A proline lies at the centre of this site on a Spirochaetia dioxygenase, between a short stretch of helix and a strand bearing two leucines, with charged side chains around the rim.

Target sequence: MILVEGLHHISLGSSDLKRSVEFYTEVLDFELLEESDNHALVRLDPIAIRFNLIPDFKSSIENPGEFSLSFILDVDDFTEAIQELEQRDIKIIKGPLLIEGGESLLVSDPDGHLLELFYRE

Starting minibinder, 69 residues: GKVLIAVPFKGEYYYIRVKKGAPYEEILKKYELLAYQLKKYSDLTPEEVEEVKELLEEKIKEYLKERGQ

Predicted starting complex, target first:
Amino acid sequence: MILVEGLHHISLGSSDLKRSVEFYTEVLDFELLEESDNHALVRLDPIAIRFNLIPDFKSSIENPGEFSLSFILDVDDFTEAIQELEQRDIKIIKGPLLIEGGESLLVSDPDGHLLELFYRE
Amino acid sequence: GKVLIAVPFKGEYYYIRVKKGAPYEEILKKYELLAYQLKKYSDLTPEEVEEVKELLEEKIKEYLKERGQ
Repeated sequence: MILVEGLHHISLGSSDLKRSVEFYTEVLDFELLEESDNHALVRLDPIAIRFNLIPDFKSSIENPGEFSLSFILDVDDFTEAIQELEQRDIKIIKGPLLIEGGESLLVSDPDGHLLELFYRE
Repeated sequence: GKVLIAVPFKGEYYYIRVKKGAPYEEILKKYELLAYQLKKYSDLTPEEVEEVKELLEEKIKEYLKERGQ
């Protein structure tokens, strides 16, 4: 039996590391841990995301059921939070929708990676 | 607390969330915001958006009737 202790990181492609870092740190409040010419590492404990620079990268995944990341929002009113995301020019794909366990909004990061913003009480 | 006024349509649940006892005008504001969001951020056709809006309107009327409004 091989024991896994925890998640080390998730790797995602990026065509512009500074743009990815700005999105995750400025919009989603991730912490920048590492930044170089070919990668960046951001963290919102216990999740770490490693962006690997791939020229002209764009995600081709359109169905969140194939792959997406879901983050729990810490907000008082989900509908009003959506209006704030609009003010920040965040690409909103679909929602809000009521799902099992909470409320859901599907957005896209700068490279087209699908993110669910999830609200529960 | 808060109340969810929700309707199913084509496998999804569309909803507004309002405070218990909220006046009709506050409920209407939440409904209008959702209608805007359906037009902008959904896979629904314009006709389907109107169907969801009608279902929600009926559900809001039912909620108000049950509340004694």

Every structure here was computed, and each verdict on binding was inferred from those models without any measurement.

At the start, the binder's second strand paired with the target at Leu98, while its first helix and the following loop covered the target's Glu86, Lys94 and Pro96. All residues numbered above 69 belong to the target, and all mutations were in the binder. Each variant was compared with the incumbent, the best design up to then.

## Round 1: Positions 13 and 17

Y13W + R17I ranked lower than the start, and the complex could not be modelled reliably. On the second strand, Tyr13 had paired with the target's Leu98, and Arg17 had formed salt bridges with Glu103 and Glu121. Isoleucine cannot supply that charge, a plausible cause.

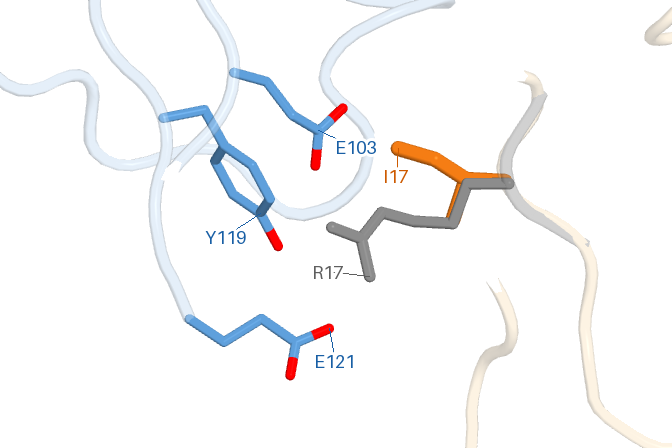
R17I laid onto the earlier pose, with the old side chain gray, the new one orange and target Glu103, Tyr119 and Glu121 blue. Each close-up shows one of several predicted models, with close polar atoms joined by dashes; the text counts only contacts that most of the models share.

## Round 2: Positions 15 and 40

Y15F + K40Y decreased predicted affinity and left the binding mode uncertain. Phenylalanine lacks the hydroxyl through which Tyr15 had hydrogen-bonded to the target's Glu103, while Lys40, on the first helix, had only grazed Glu86. Either change could have been responsible.

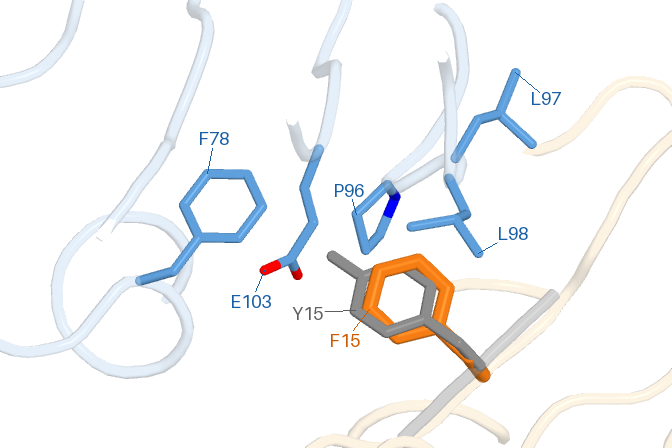
Y15F among target Phe78, Pro96, Leu97, Leu98 and Glu103.

## Round 3: Positions 37 and 40

Q37K + K40R was a poorer predicted binder, with no dependable placement. Gln37, on the first helix, had rested against the target's Pro96, and a charge may suit that nonpolar ring badly, although the arginine near Glu86 may also have mattered.

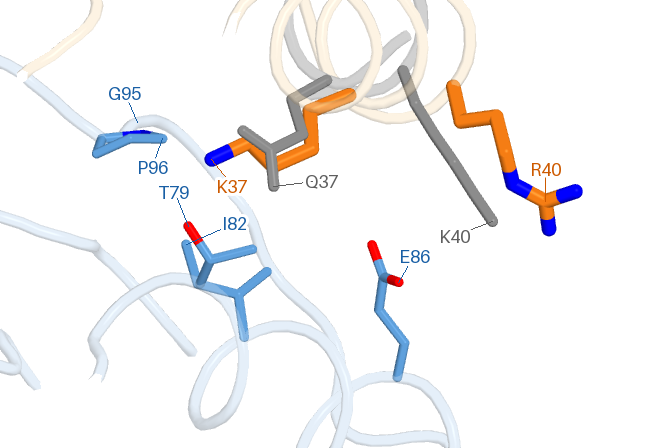
Q37K + K40R with target Ile82, Glu86 and Pro96.

## Round 4: Position 17

R17K greatly increased predicted affinity and became the incumbent. Lysine formed salt bridges with the target's Glu103 and Glu121 just as arginine had, so the contacts alone did not explain the gain. Its compact charged tip may fit better between the carboxylates.

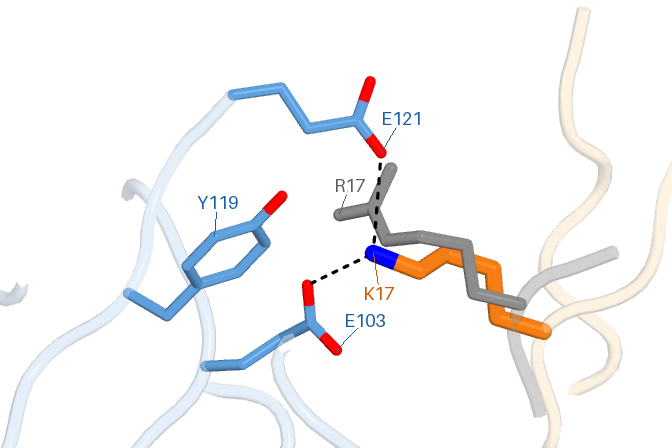
R17K beside target Glu103, Tyr119 and Glu121.

## Round 5: Position 43

With D43K, predicted affinity decreased sharply, and no convincing complex emerged. Asp43, in the loop after the first helix, had made a salt bridge with the target's Lys94. Reversing its charge probably turned attraction into repulsion.

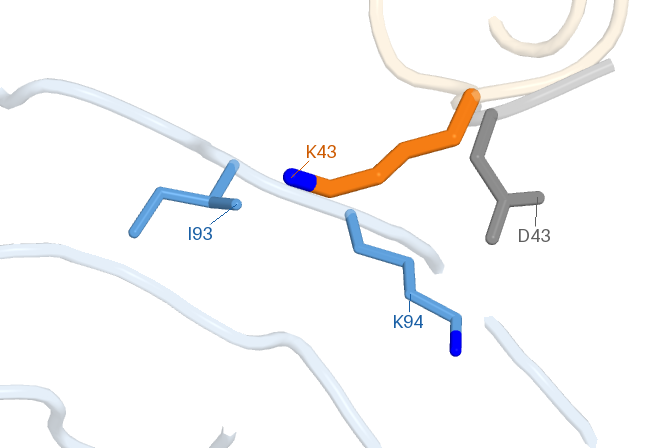
D43K near target Ile93 and Lys94.

## Round 6: Positions 17 and 43

K17R + D43W ranked far lower, and its docking was unresolved. It undid the favorable lysine beside the target's glutamates and replaced the acidic partner of Lys94 with a bulky neutral ring. Both changes probably contributed.

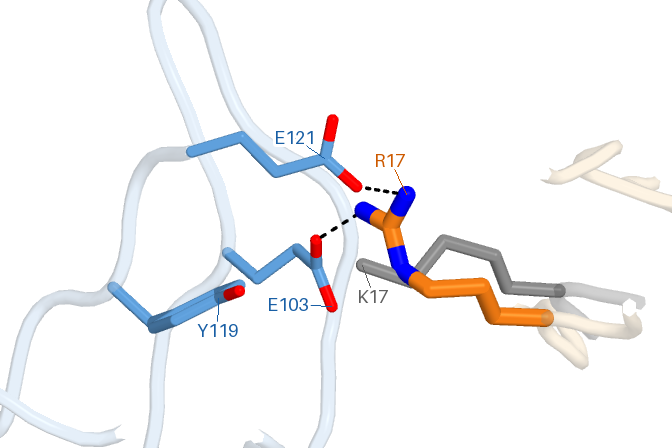
K17R with target Glu103, Tyr119 and Glu121.

## Round 7: Positions 4 and 30

L4I + K30H was a better predicted binder, and both mutations were kept. On the first strand, Ile4 lay against the target's Leu98 as leucine had. On the first helix, Lys30, originally paired with Asp77, by now only brushed Thr79, and His30 made no lasting contact. Neither change clearly accounted for the gain.

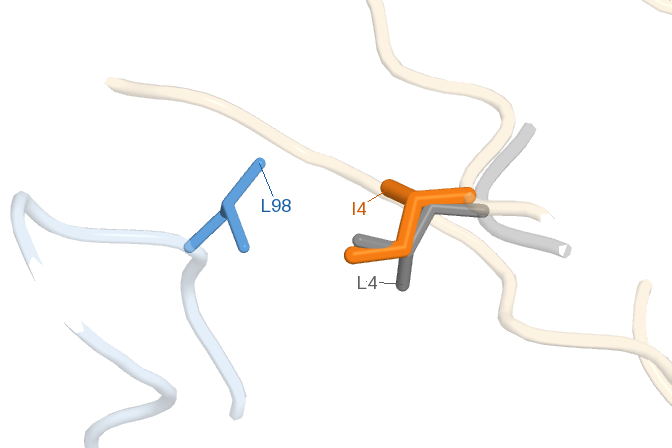
L4I next to target Leu98.

## Round 8: Positions 13 and 26

Predicted affinity was much lower for Y13E + E26A. Glu13 retained the backbone hydrogen bond and packing with the target's Leu98, and helix position 26 stayed out of steady contact. A carboxylate beside leucine may have been costly, though an indirect effect of Ala26 remained possible.

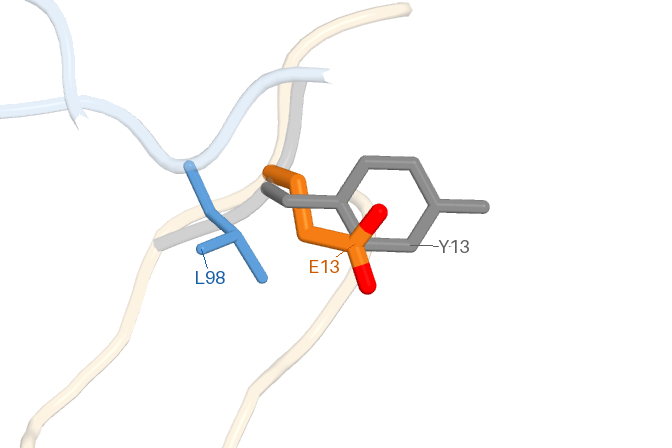
Y13E beside target Leu98.

## Round 9: Position 13

Y13W left predicted affinity essentially unchanged, so tyrosine stayed. Tryptophan preserved both the backbone pairing and the packing with the target's Leu98. Its tolerance here suggested that R17I had been the liability in round 1.

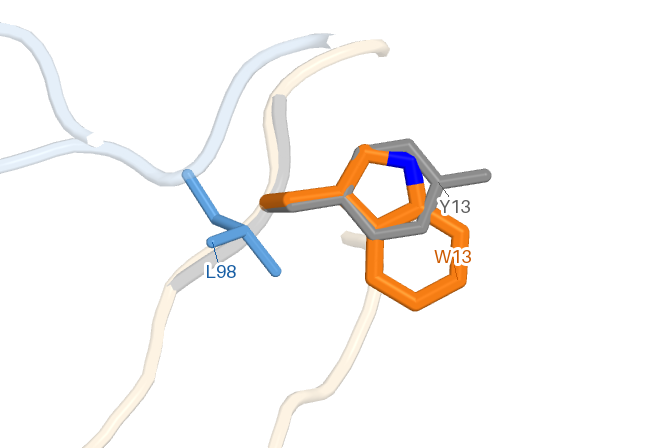
Y13W alongside target Leu98.

## Round 10: Positions 4 and 41

I4T + Y41M was a far poorer predicted binder. The loop's Tyr41 had lain against the target's Glu86, Ile92 and Lys94, hydrogen-bonding to Glu86 and, backbone to backbone, to Gly95. Methionine merely skimmed Ile93 through Gly95, and the smaller, polar Thr4 scarcely reached Leu98, so two patches loosened together.

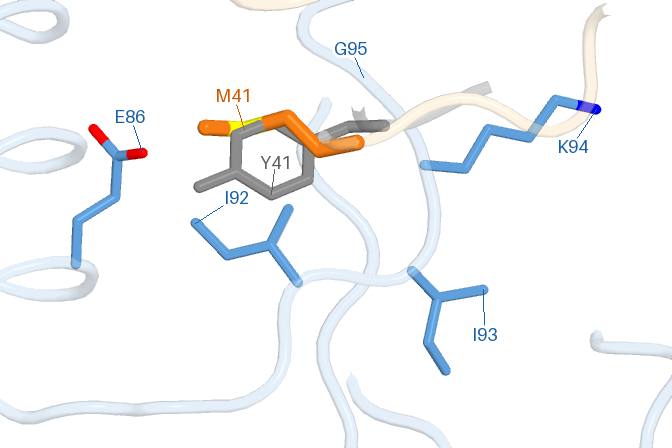
Y41M with target Glu86 and Ile92 through Gly95.

## Round 11: Position 42

S42P decreased predicted affinity steeply, despite new contacts. The loop proline settled against the target's Ile93, Gln37 and Lys40 engaged Glu86, and Tyr41 gained a hydrogen bond to the Gly95 backbone. However, Tyr41 lost its bond to Glu86 and its packing against Glu86 and Ile92, suggesting that its original seating was worth more.

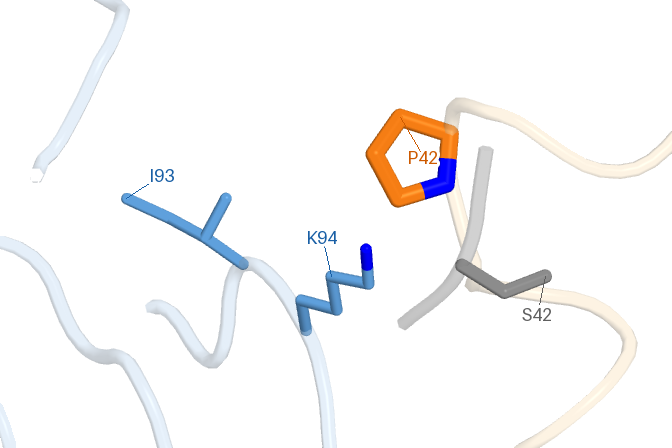
S42P near target Ile93 and Lys94, with the old binder laid onto the new pose.

## Round 12: Positions 14 and 15

Y14A + Y15F ranked much lower and could not be placed with confidence. Alanine removed the ring that had covered the target's Leu97, and phenylalanine removed the hydroxyl bonded to Glu103, presumably weakening neighboring holds along the second strand.

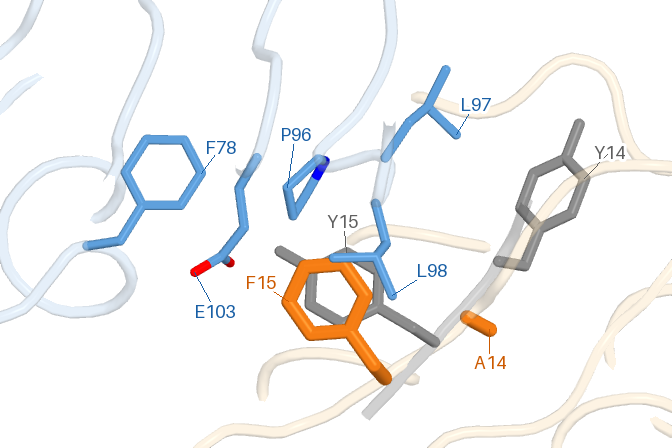
Y14A + Y15F with target Pro96, Leu97, Leu98 and Glu103.

## Round 13: Positions 2 and 15

For K2S + Y15M, predicted affinity was far lower and the pose unreliable. Lys2, on the first strand, had hardly met the target's Glu121, whereas Tyr15 had spanned Pro96, Leu97, Leu98 and Glu103. Losing the tyrosine's ring and hydroxyl seemed the likelier cause.

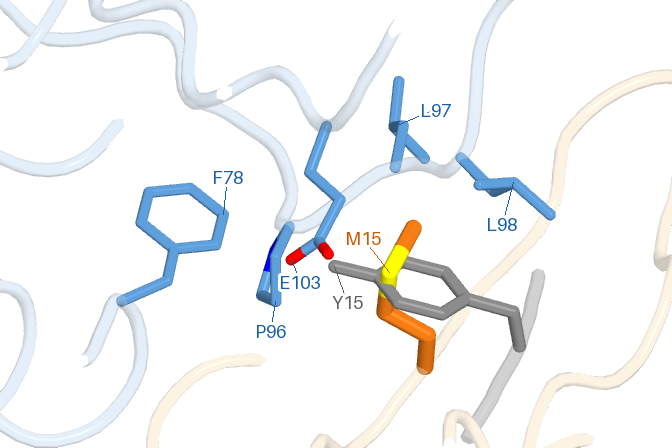
Y15M amid target Phe78, Pro96, Leu97, Leu98 and Glu103.

## Round 14: Positions 6 and 14

A6G + Y14H brought a large decrease in predicted affinity. His14 only grazed the target's Leu97, and Gly6 gave up a faint contact with Leu98. Although Tyr36 gained a hydrogen bond to Glu86, Tyr13 lost its backbone bond to Leu98 and Tyr15 left Pro96. A smaller ring and a flexible glycine may have unsettled the binder's strands.

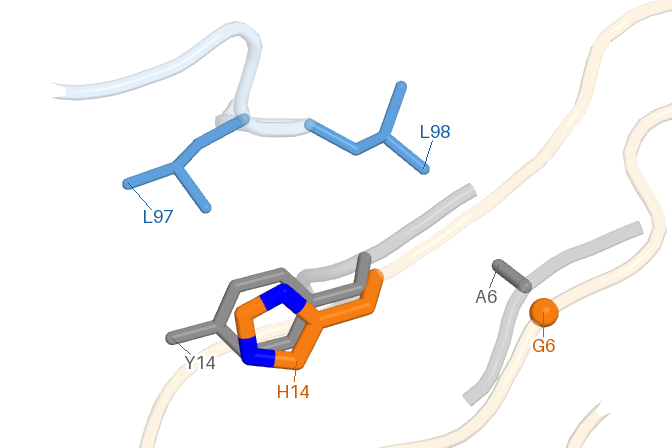
A6G + Y14H beside target Leu97 and Leu98.

## Round 15: Positions 13 and 17

Y13L + K17R ranked lower. Leu13 maintained the interactions with the target's Leu98, and Arg17 kept the salt bridges while adding packing against Glu121. The contacts offered no clear reason, but the result agreed with the earlier preference for lysine.

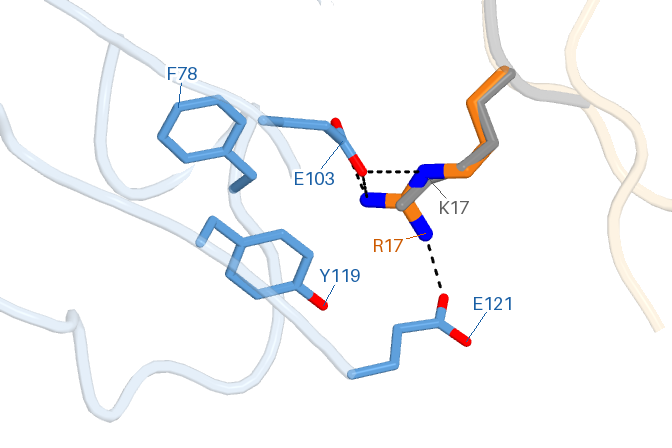
K17R among target Phe78, Glu103, Tyr119 and Glu121.

## Round 16: Positions 13 and 37

Y13V + Q37W increased predicted affinity, and both mutations entered the incumbent. Where glutamine had packed only against the target's Pro96, tryptophan also reached Thr79 and Ile82 and hydrogen-bonded to Glu86. Val13 preserved the Leu98 contacts, and Lys2 gained a salt bridge with Asp77. The indole, a broad nonpolar surface with a hydrogen-bond donor, plausibly helped, though it was not tested alone.

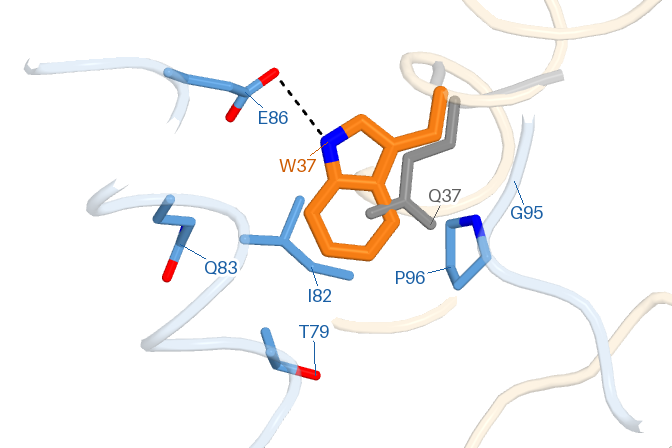
Q37W with target Thr79, Ile82, Glu86 and Pro96.

## Round 17: Positions 13 and 41

V13Y + Y41Q was a much poorer predicted binder. Gln41 contacted the target's Lys94 and Gly95 but abandoned Glu86 and Ile92, and Lys2 parted from Asp77. New contacts, including a salt bridge from Lys40 to Glu86, did not compensate. Since Tyr13 had served in earlier incumbents, losing Tyr41 was the probable cause.

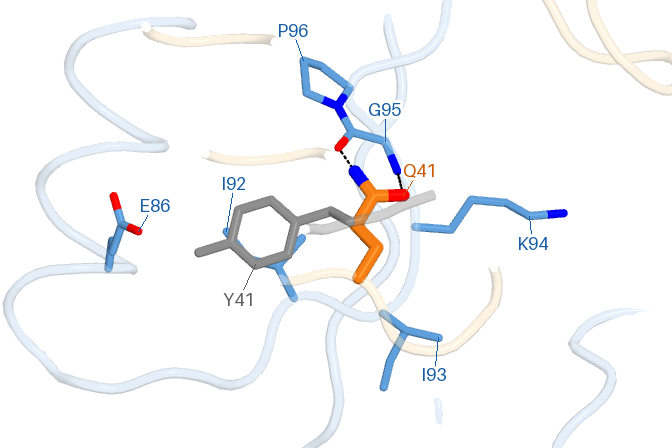
Y41Q near target Glu86, Ile92, Lys94 and Gly95.

## Round 18: Positions 37 and 58

Predicted affinity was lower with W37Q + E58K. Gln37 retained only the target's Pro96, and the bridge from Lys2 to Asp77 disappeared, although Tyr36 picked up a hydrogen bond to Glu86. Position 58, on the second helix, had no stable contact either way, which again pointed toward a benefit from tryptophan.

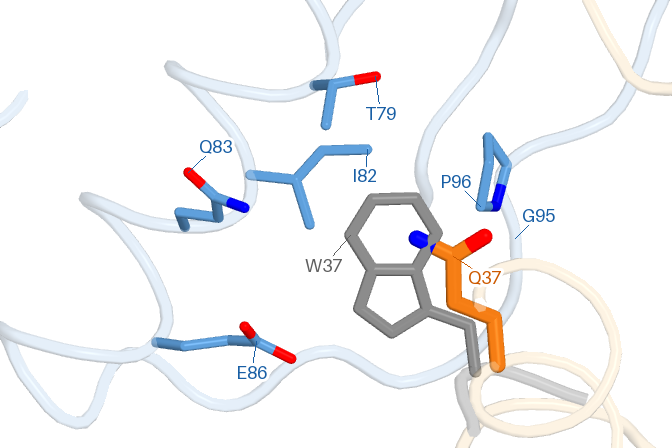
W37Q beside target Thr79, Ile82, Glu86 and Pro96.

## Round 19: Position 66

E66R ranked about level with the incumbent and was not kept. Neither side chain at this second-helix position engaged the target consistently, which probably explains why reversing the charge mattered so little.

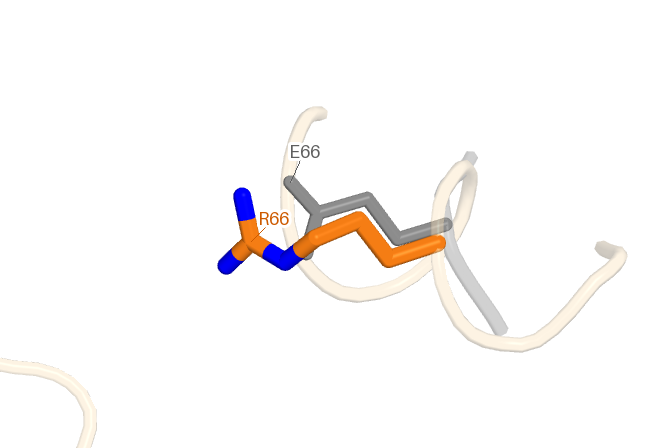
E66R, with no target residue close enough to draw.

## The overall best

The round 16 design finished best, ranking far higher than the start and carrying L4I + Y13V + R17K + K30H + Q37W in a confidently predicted interface.

Final sequence: GKVIIAVPFKGEVYYIKVKKGAPYEEILKHYELLAYWLKKYSDLTPEEVEEVKELLEEKIKEYLKERGQ

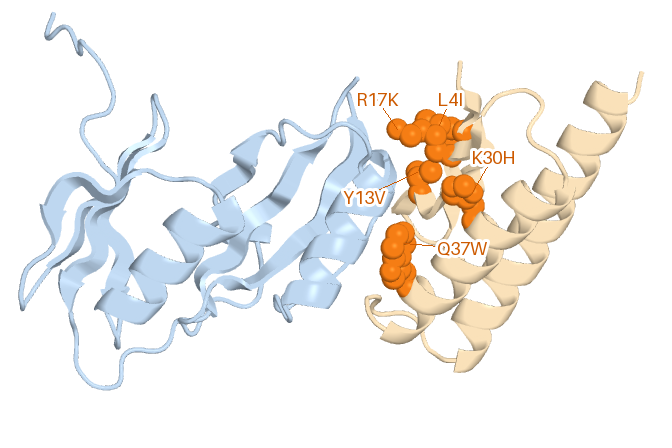
The final complex, with the target pale blue, the binder pale orange and side chains changed from the start as orange spheres.

For this target, the predictions favored a binder strand paired with Leu98 through the backbone of position 13, supported by a hydrophobic residue such as Ile4. Position 13 accepted valine, tyrosine or tryptophan. Beside it, the higher-ranked designs kept Tyr14 over the target's Leu97 and Tyr15 stretching from Pro96 to Glu103. They also favored aromatic hydrogen-bond donors, Trp37 and Tyr41, around the target's Glu86, and complementary charges at the rim: lysine rather than arginine at 17 for Glu103 and Glu121, and aspartate at 43 for Lys94.

The predictions argued most directly against lysine at 43 and proline at 42. On the less certain evidence of paired mutations, they also disfavored an acid at 13, an uncharged residue at 17, and replacing the tyrosines at 14, 15 or 41.